# A minibinder against the sigma factor CnrH

The target was CnrH, an RNA polymerase sigma factor from Alphaproteobacteria.

Target sequence: MVETEAMGCERSDSALVAAAKDGDRAAFAQLLERHYGRIHRIAWRSIGSPEDAEDIAQDICCALVTKLVGFRGDAKFTTWLTGVALNACRDHLRRRQSQNRLMQGAANLAALTPGPDGRDLYRRSWIASDLAALDDTLRETVILVAGEEMSHAEAAEVLGVAESTVSWRMHQARRKLKEERSDEDGS

Starting minibinder, 63 residues: MSDDELDSLVKFFADIIFSPLNKHMGKKSPEGKERSKKRMKRLLRKELKDFFGKLDDDDEDDD

Predicted starting complex, target first:
């Protein structure tokens, strides 16, 4: 008991994953608690609805019960986890469209403040409404690189694209974000 | 796997997931938390049923 909780504060994600795969409930719970803020932040920025983002974050945690067996440790756990989270967000967005409940995500996101964990937009001063102005592809890239502090190589791994594609997308996203924030200021 | 066994696993993982994560969402209304928990149990049931169905493909009851 103590070893899983206390050691979890110092144990790597890989060690916690290995223990969780062996049935260590505390290790699994610790992974979730450690990374829930990241999961929720990704969902919040992808979905734009606080109620939906919370539900999706929980859905991701539920999916980890079975998906964890597929993590092999070739990459950082956070890189892998972020891919799982983005896939769940994409699935949610597709369901929302299919059910004819596609809401104006940009408007909902603009009305929402930083995510519930208080760590927002990563010191960049851009806000949730800025992310809503991007198409899904650019938004995902910005979430990974700027929001989750991934290198372009790590983001490329998550997105399944070339590193240069990530760099190009970040350039395009920055141009579009500058345009949206000050379309009258000559950005 | 029987429905009773599946229900037991769902409750087991729901406790593991919901309790620590509830600390991060403690400001939600009781109604919102209950809706989230019900939704979580439904998803867990699907995930576990799909996972065990994939392993042996014969499920006690054929979803």
């Amino acid at each position: 008991m103590v070893e899983t909780e206390a050691m979890g504060c110092e144990r790597s994600d890989s060690a916690l994953v290995a223990a969780a795969k062996d049935g260590d409930r505390a290790a699994f719970a610790q992974l979730l608690e450690r990374h829930y803020g990241r999961i929720h932040r990704i969902a919040w920025r992808s979905i734009g609805s606080p109620e939906d983002a919370e539900d999706i974050a929980q859905d991701i945690c539920c999916a980890l019960v079975t998906k964890l067996v597929g993590f092999r440790g070739d990459a950082k756990f956070t890189t892998w986890l972020t891919g799982v989270a983005l896939n769940a967000c994409r699935d949610h967005l597709r369901r929302r469209q299919s059910q004819n409940r596609l809401m104006q995500g940009a408007a909902n996101l603009a009305a929402l403040t930083p995510g519930p964990d208080g760590r927002d937009l990563y010191r960049r001063s851009w806000i949730a409404s800025d992310l809503a102005a991007l198409d899904d592809t650019l938004r995902e890239t910005v979430i990974l690189v700027a929001g989750e502090e991934m290198s372009h190589a790590e983001a490329a791994e998550v997105l399944g694209v070339a590193e240069s594609t990530v760099s190009w997308r970040m350039h395009q996203a920055r141009r579009k974000l500058k345009e949206e924030r000050s379309d009258e200021d000559g950005s | 796997m029987s429905d009773d066994e599946l229900d037991s696993l769902v409750k087991f993982f729901a406790d593991i997931i919901f309790s620590p994560l509830n600390k991060h969402m403690g400001k939600k209304s009781p109604e919102g938390k209950e809706r989230s928990k019900k939704r979580m149990k439904r998803l867990l049931r699907k995930e576990l049923k799909d996972f065990f169905g994939k392993l042996d493909d014969d499920d006690e009851d054929d979803d």

The site spanned two helical stretches of CnrH, Arg25 to Tyr36 and Glu54 to Thr66, mixing nonpolar side chains with charged, mostly acidic ones. The binder met it with two helices and their connecting loop. All structures and changes in binding described here were computed, not measured. Each variant was made from, and compared with, the best design so far, called the working design.

## The loop and its flanking helices

H24F with K28Y was flagged as a predicted affinity gain. Binder Phe24 lay against target Tyr36, as histidine had. Binder Tyr28 traded lysine's salt bridge to target Glu54 for hydrogen bonds to Glu54 and Gln58. Either the more hydrophobic ring or the new bonds may have helped, and both mutations were carried forward.

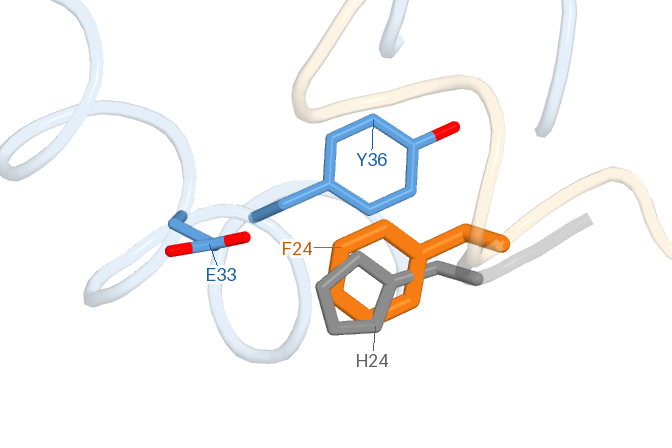
H24F beside target Glu33 and Tyr36, with the old side chain gray, the new one orange and target residues blue. Throughout, dashed lines are the polar contacts of just the one model drawn; some don't hold up in repeat predictions, and the text doesn't count them.

For the I16L and R39S variant, binding was expected to be far weaker than the working design's. Binder Leu16 still touched target Arg25 and Phe28. Serine, however, lost binder Arg39's salt bridge to target Asp59 and its hydrogen bond to the Asp55 backbone, the likelier cause.

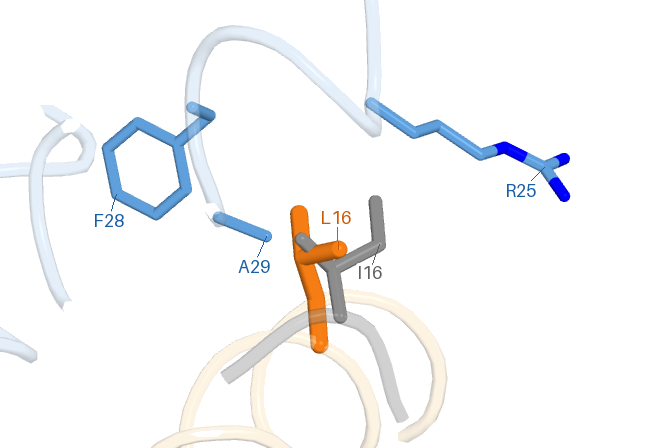
I16L beside target Arg25, Phe28 and Ala29.

## Around target Asp59 and Cys62

Swapping in L43N and L44T gave a much weaker predicted binder. Binder Asn43 stayed against target Cys62 and hydrogen-bonded to Asp59, but Thr44 only grazed Cys62 and lost leucine's contact with target Val65. Binder Arg39's backbone bond also disappeared. A new polar bond apparently could not replace nonpolar coverage.

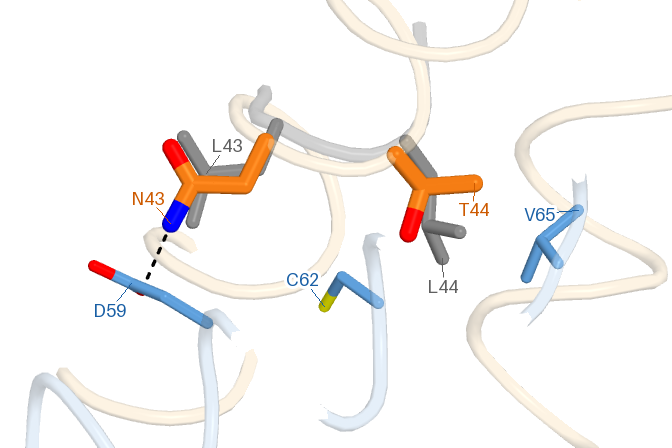
L43N and L44T beside target Asp59, Cys62 and Val65.

Applied together, F24A and R39I were predicted to be highly detrimental to binding. The variant could not be placed reliably, so its contacts were unknown. The mutations removed both the ring facing target Tyr36 and the charge paired with target Asp59.

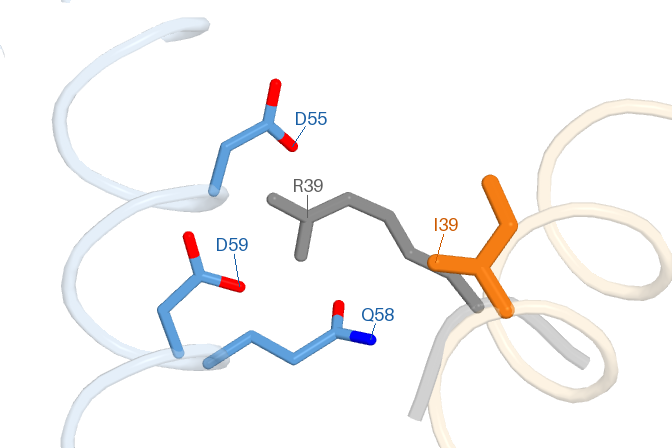
R39I beside target Asp55, Gln58 and Asp59.

I17N with M40Q registered as a large predicted affinity loss, with no dependable binding geometry. Binder Ile17 had rested against target Leu32, Cys61 and Cys62, and binder Met40 against Gln58 and Cys62. Burying amides on this largely nonpolar surface was plausibly costly.

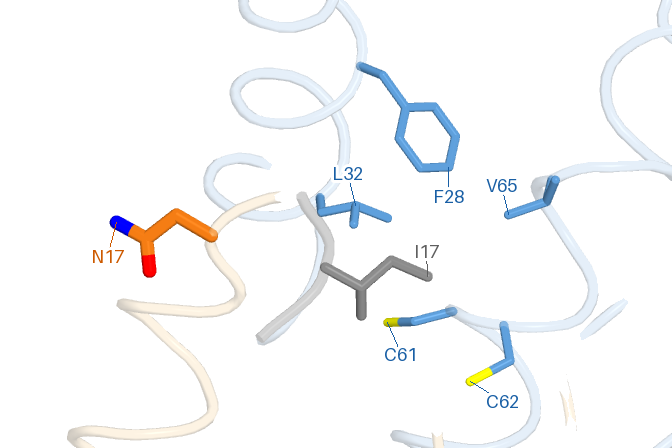
I17N, laid onto the earlier design's pose, beside target Phe28, Leu32, Cys61 and Cys62.

With I17L and K23Y, much weaker binding was expected, and the pose was again uncertain. Leucine kept binder position 17 hydrophobic but changed its branching, while tyrosine could not supply binder Lys23's salt bridge to target Glu33. Shape, charge or both could have mattered.

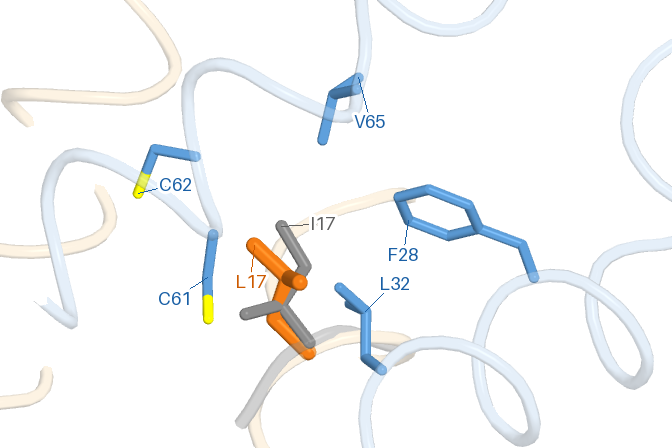
I17L beside target Phe28, Leu32, Cys61 and Cys62.

## Around target Tyr36 and Val65

Introducing F13Y and P20W left a far weaker binder in the model. Binder Tyr13 kept target Val65 and added Phe28. Binder Trp20 exchanged proline's contact with target Ala29 for Leu32 and Tyr36, also bonding to the Leu32 backbone. Meanwhile, binder Leu21 left target Cys61 and binder Lys23 lost its salt bridge, suggesting that added bulk displaced useful neighbors.

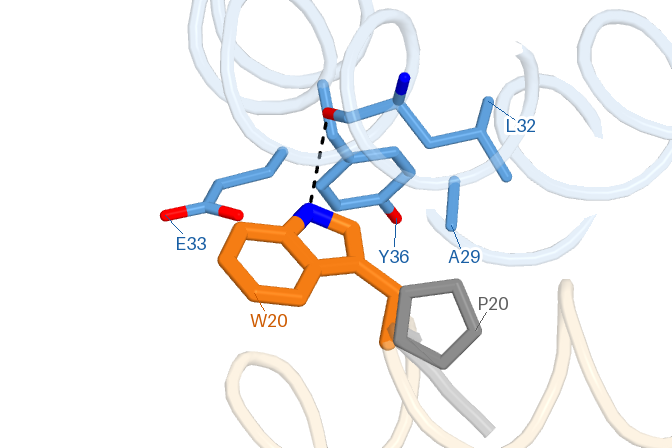
P20W beside target Ala29, Leu32, Glu33 and Tyr36.

L48F and F51N were predicted to harm binding severely. Binder Phe48 settled against target Val65, which leucine had only brushed, and binder Asn51 still met target Thr66. Contacts shifted elsewhere, with gains offset by losses at binder Ile16, Pro20 and Leu21. The local contacts alone did not explain the drop.

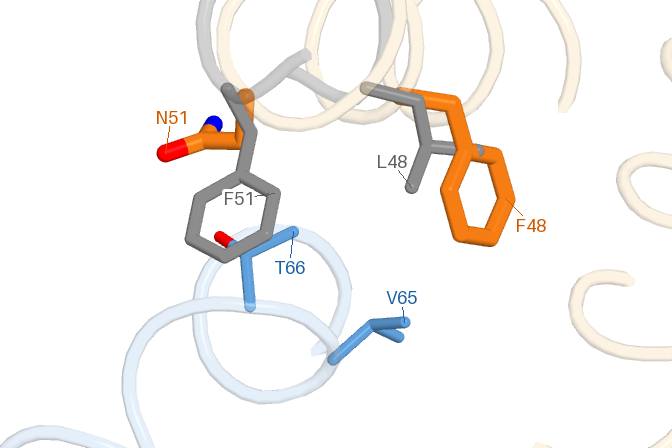
F51N and L48F beside target Val65 and Thr66.

L21Q with F24L was flagged as a predicted affinity loss. Both binder positions still touched target Tyr36, and Leu24 also reached target His40. Binder Gln21 exchanged contact with target Cys61 for a hydrogen bond to Gln58. Losing that nonpolar contact, or the ring at binder position 24, may have outweighed the additions.

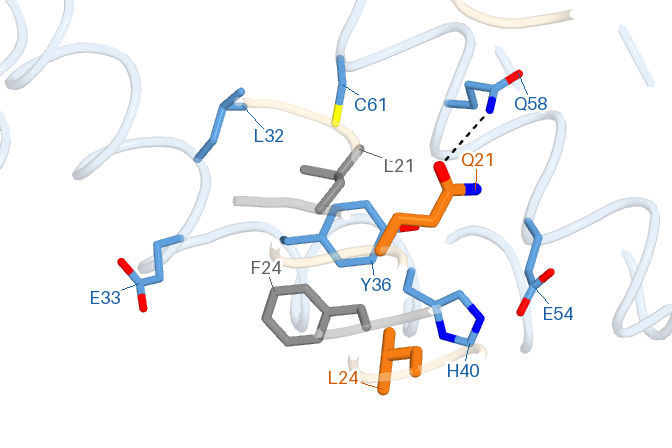
L21Q and F24L beside target Tyr36, His40, Gln58 and Cys61.

## Target Arg25 and the Asp55 to Asp59 stretch

The F12Y and R39K variant was expected to bind far more weakly. Binder Tyr12 stayed against target Arg25. Binder Lys39 formed salt bridges with target Asp55 and Asp59 but lacked arginine's backbone hydrogen bond, which suggested that positive charge alone could not replace the guanidinium group.

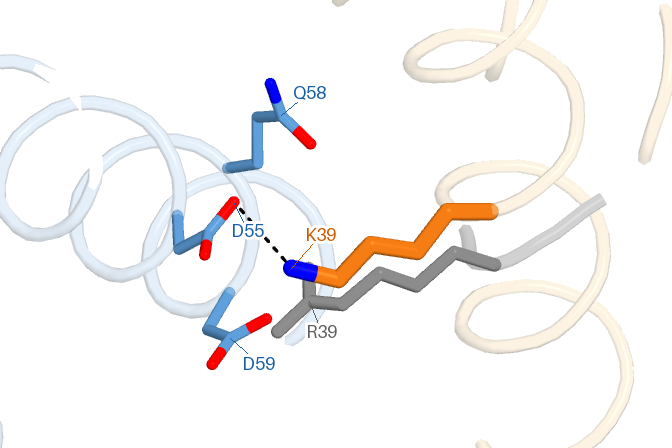
R39K beside target Asp55, Gln58 and Asp59.

Swapping in F12W and R39N also produced a far weaker predicted binder. Binder Trp12 preserved the contact with target Arg25, whereas Asn39 found no lasting partner. Asparagine, short and neutral, was probably a poor match for the target aspartates.

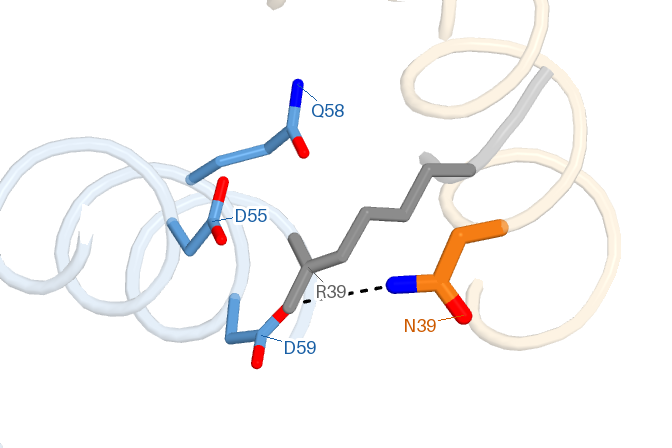
R39N beside target Asp55, Gln58 and Asp59.

F12Q and F24I were predicted to be detrimental to binding. Binder Gln12 scarcely reached target Arg25, although binder Phe13 now did, and binder Ile24 still met target Tyr36. Giving up either aromatic ring could have been responsible.

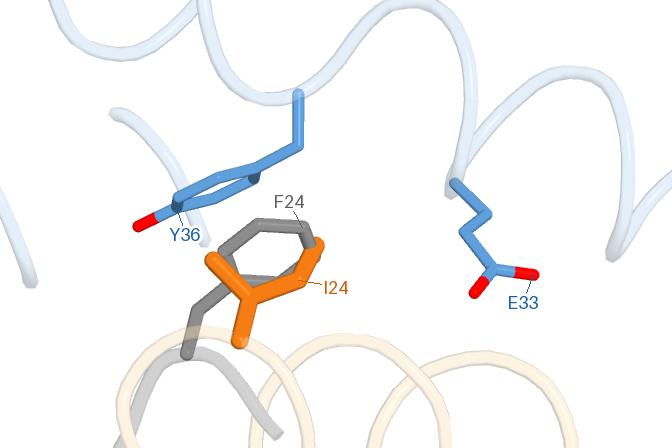
F24I beside target Glu33 and Tyr36.

I16T with S36V registered as a predicted affinity gain. Binder Thr16 kept target Arg25 but, in this comparison, not Phe28. Binder Val36 leaned against target Gln58, where serine had made a hydrogen bond. A smaller residue at one spot and more nonpolar surface at the other may have improved the fit. Both joined the working design.

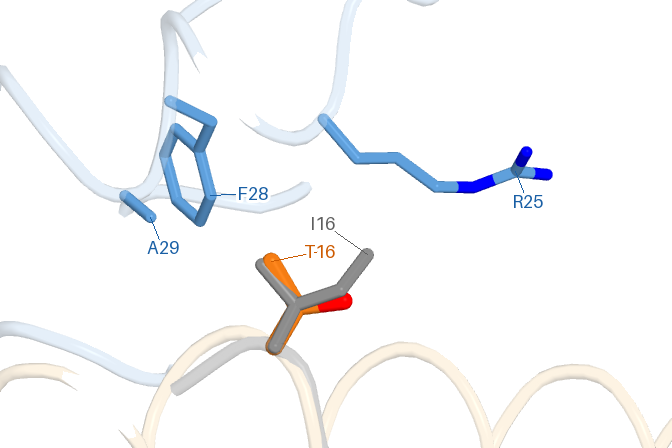
I16T beside target Arg25, Phe28 and Ala29.

## The edges at target Arg25, Glu33 and Thr66

For F12M with L48E, binding was expected to be far weaker, and no trustworthy pose emerged. Binder Phe12 had lain against target Arg25, while binder Leu48 only skimmed target Val65 and Thr66. Glutamate might have disturbed the binder's own packing, but the contacts gave no clear explanation.

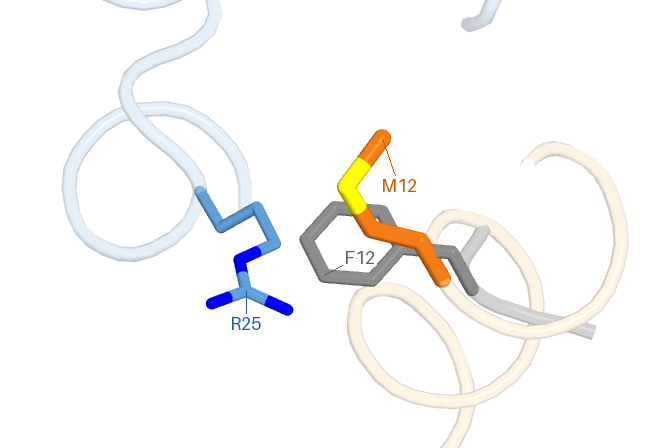
F12M beside target Arg25.

Introducing K23R and F51L gave a weaker predicted binder. Despite keeping its charge, binder Arg23 lost lysine's salt bridge to target Glu33. Binder Leu51 still touched target Thr66, so the bridge was the more visible loss, though the missing ring may also have counted.

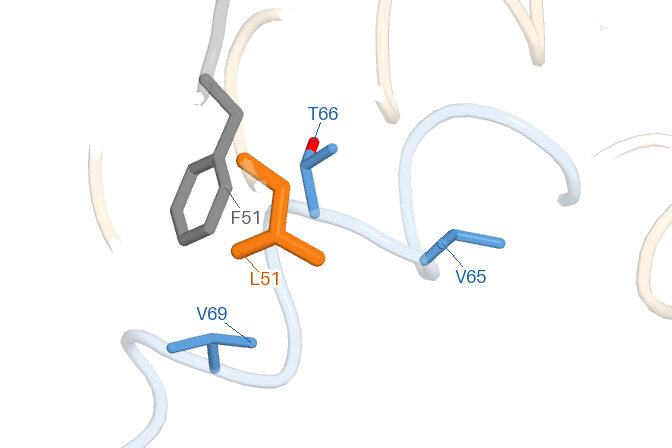
F51L beside target Val65, Thr66 and Val69.

Applied together, F12E and E47R were predicted to benefit binding. Binder Glu12 kept its contact with target Arg25 and added a salt bridge, and binder Phe13 also reached that arginine. Binder Arg47 stayed against target Ala63 but lost glutamate's hydrogen bond to Thr66. The new charge pair was a plausible, though unisolated, cause. Both mutations were carried forward.

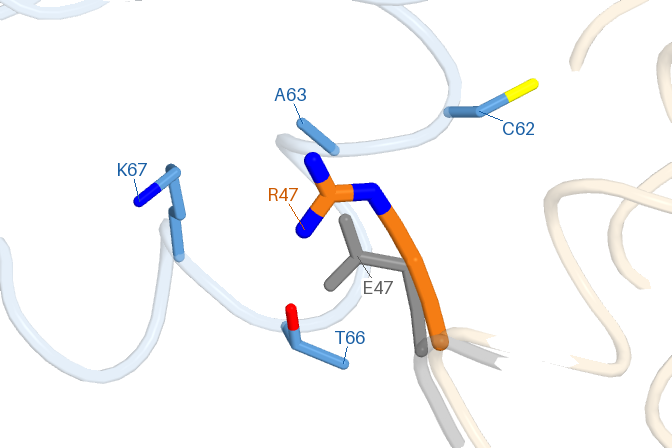
E47R beside target Cys62, Ala63, Thr66 and Lys67.

## Along target Phe28 to Tyr36

F13Y with F24S was flagged as a large predicted affinity loss. Binder Tyr13 added target Phe28 to its partners, and binder Ser24 still touched target Tyr36, so no lost contact explained it. Serine's smaller surface or an awkwardly buried tyrosine hydroxyl might have been the cost.

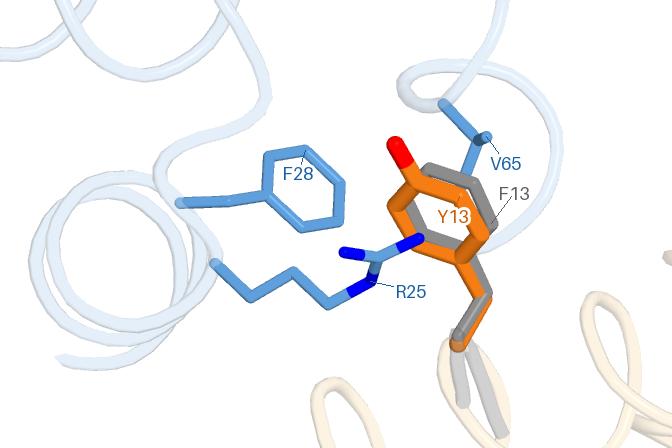
F13Y beside target Arg25, Phe28 and Val65.

For P20V with M40L, binding was expected to be on par with the working design's. Binder Val20 added target Leu32, while binder Leu40 kept target Gln58 but lost Cys62, and binder Leu21 left Cys61. Gains and losses may have cancelled, and neither mutation was kept.

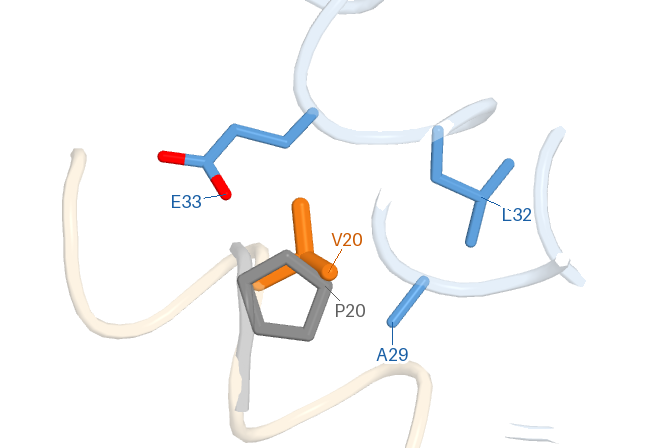
P20V beside target Ala29, Leu32 and Glu33.

## The whole interface

The best design carried F12E, I16T, H24F, K28Y, S36V and E47R. It was predicted to bind far better than the start, with a confidently modelled interface in which binder Thr16 did reach target Phe28 and Ala29.

Final sequence: MSDDELDSLVKEFADTIFSPLNKFMGKYSPEGKERVKKRMKRLLRKRLKDFFGKLDDDDEDDD

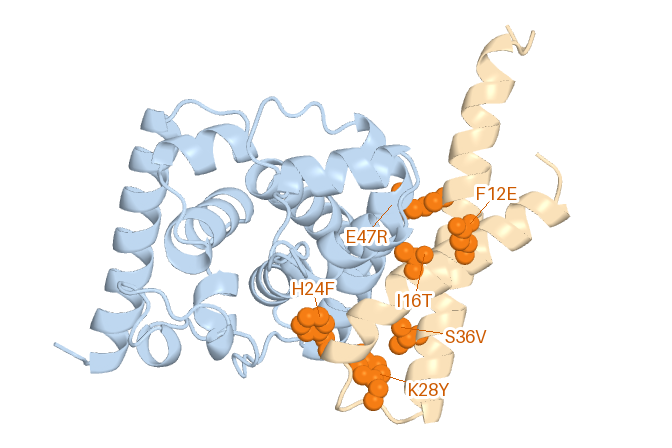
The final complex, with the target pale blue, the binder pale orange and side chains that differ from the start as orange spheres.

Because mutations came in pairs, preferences at single positions remained inferences. The predictions favored a nonpolar center, with binder Phe13, Ile17, Leu21, Leu43 and Leu44 over the region around target Cys61, Cys62 and Val65. They also favored phenylalanine at binder positions 24 and 51, facing target Tyr36 and Thr66, and the compact pair Thr16 and Val36.

Around that center, they favored matched polar partners: binder Arg39 with target Asp55 and Asp59, binder Lys23 with target Glu33, binder Glu12 with target Arg25, and binder Tyr28 with target Glu54. The changes to avoid, on these predictions, were polar groups in the center, tryptophan at binder position 20, and replacement of binder Ile17, Lys23, Phe24 or Arg39, even by a chemically similar residue.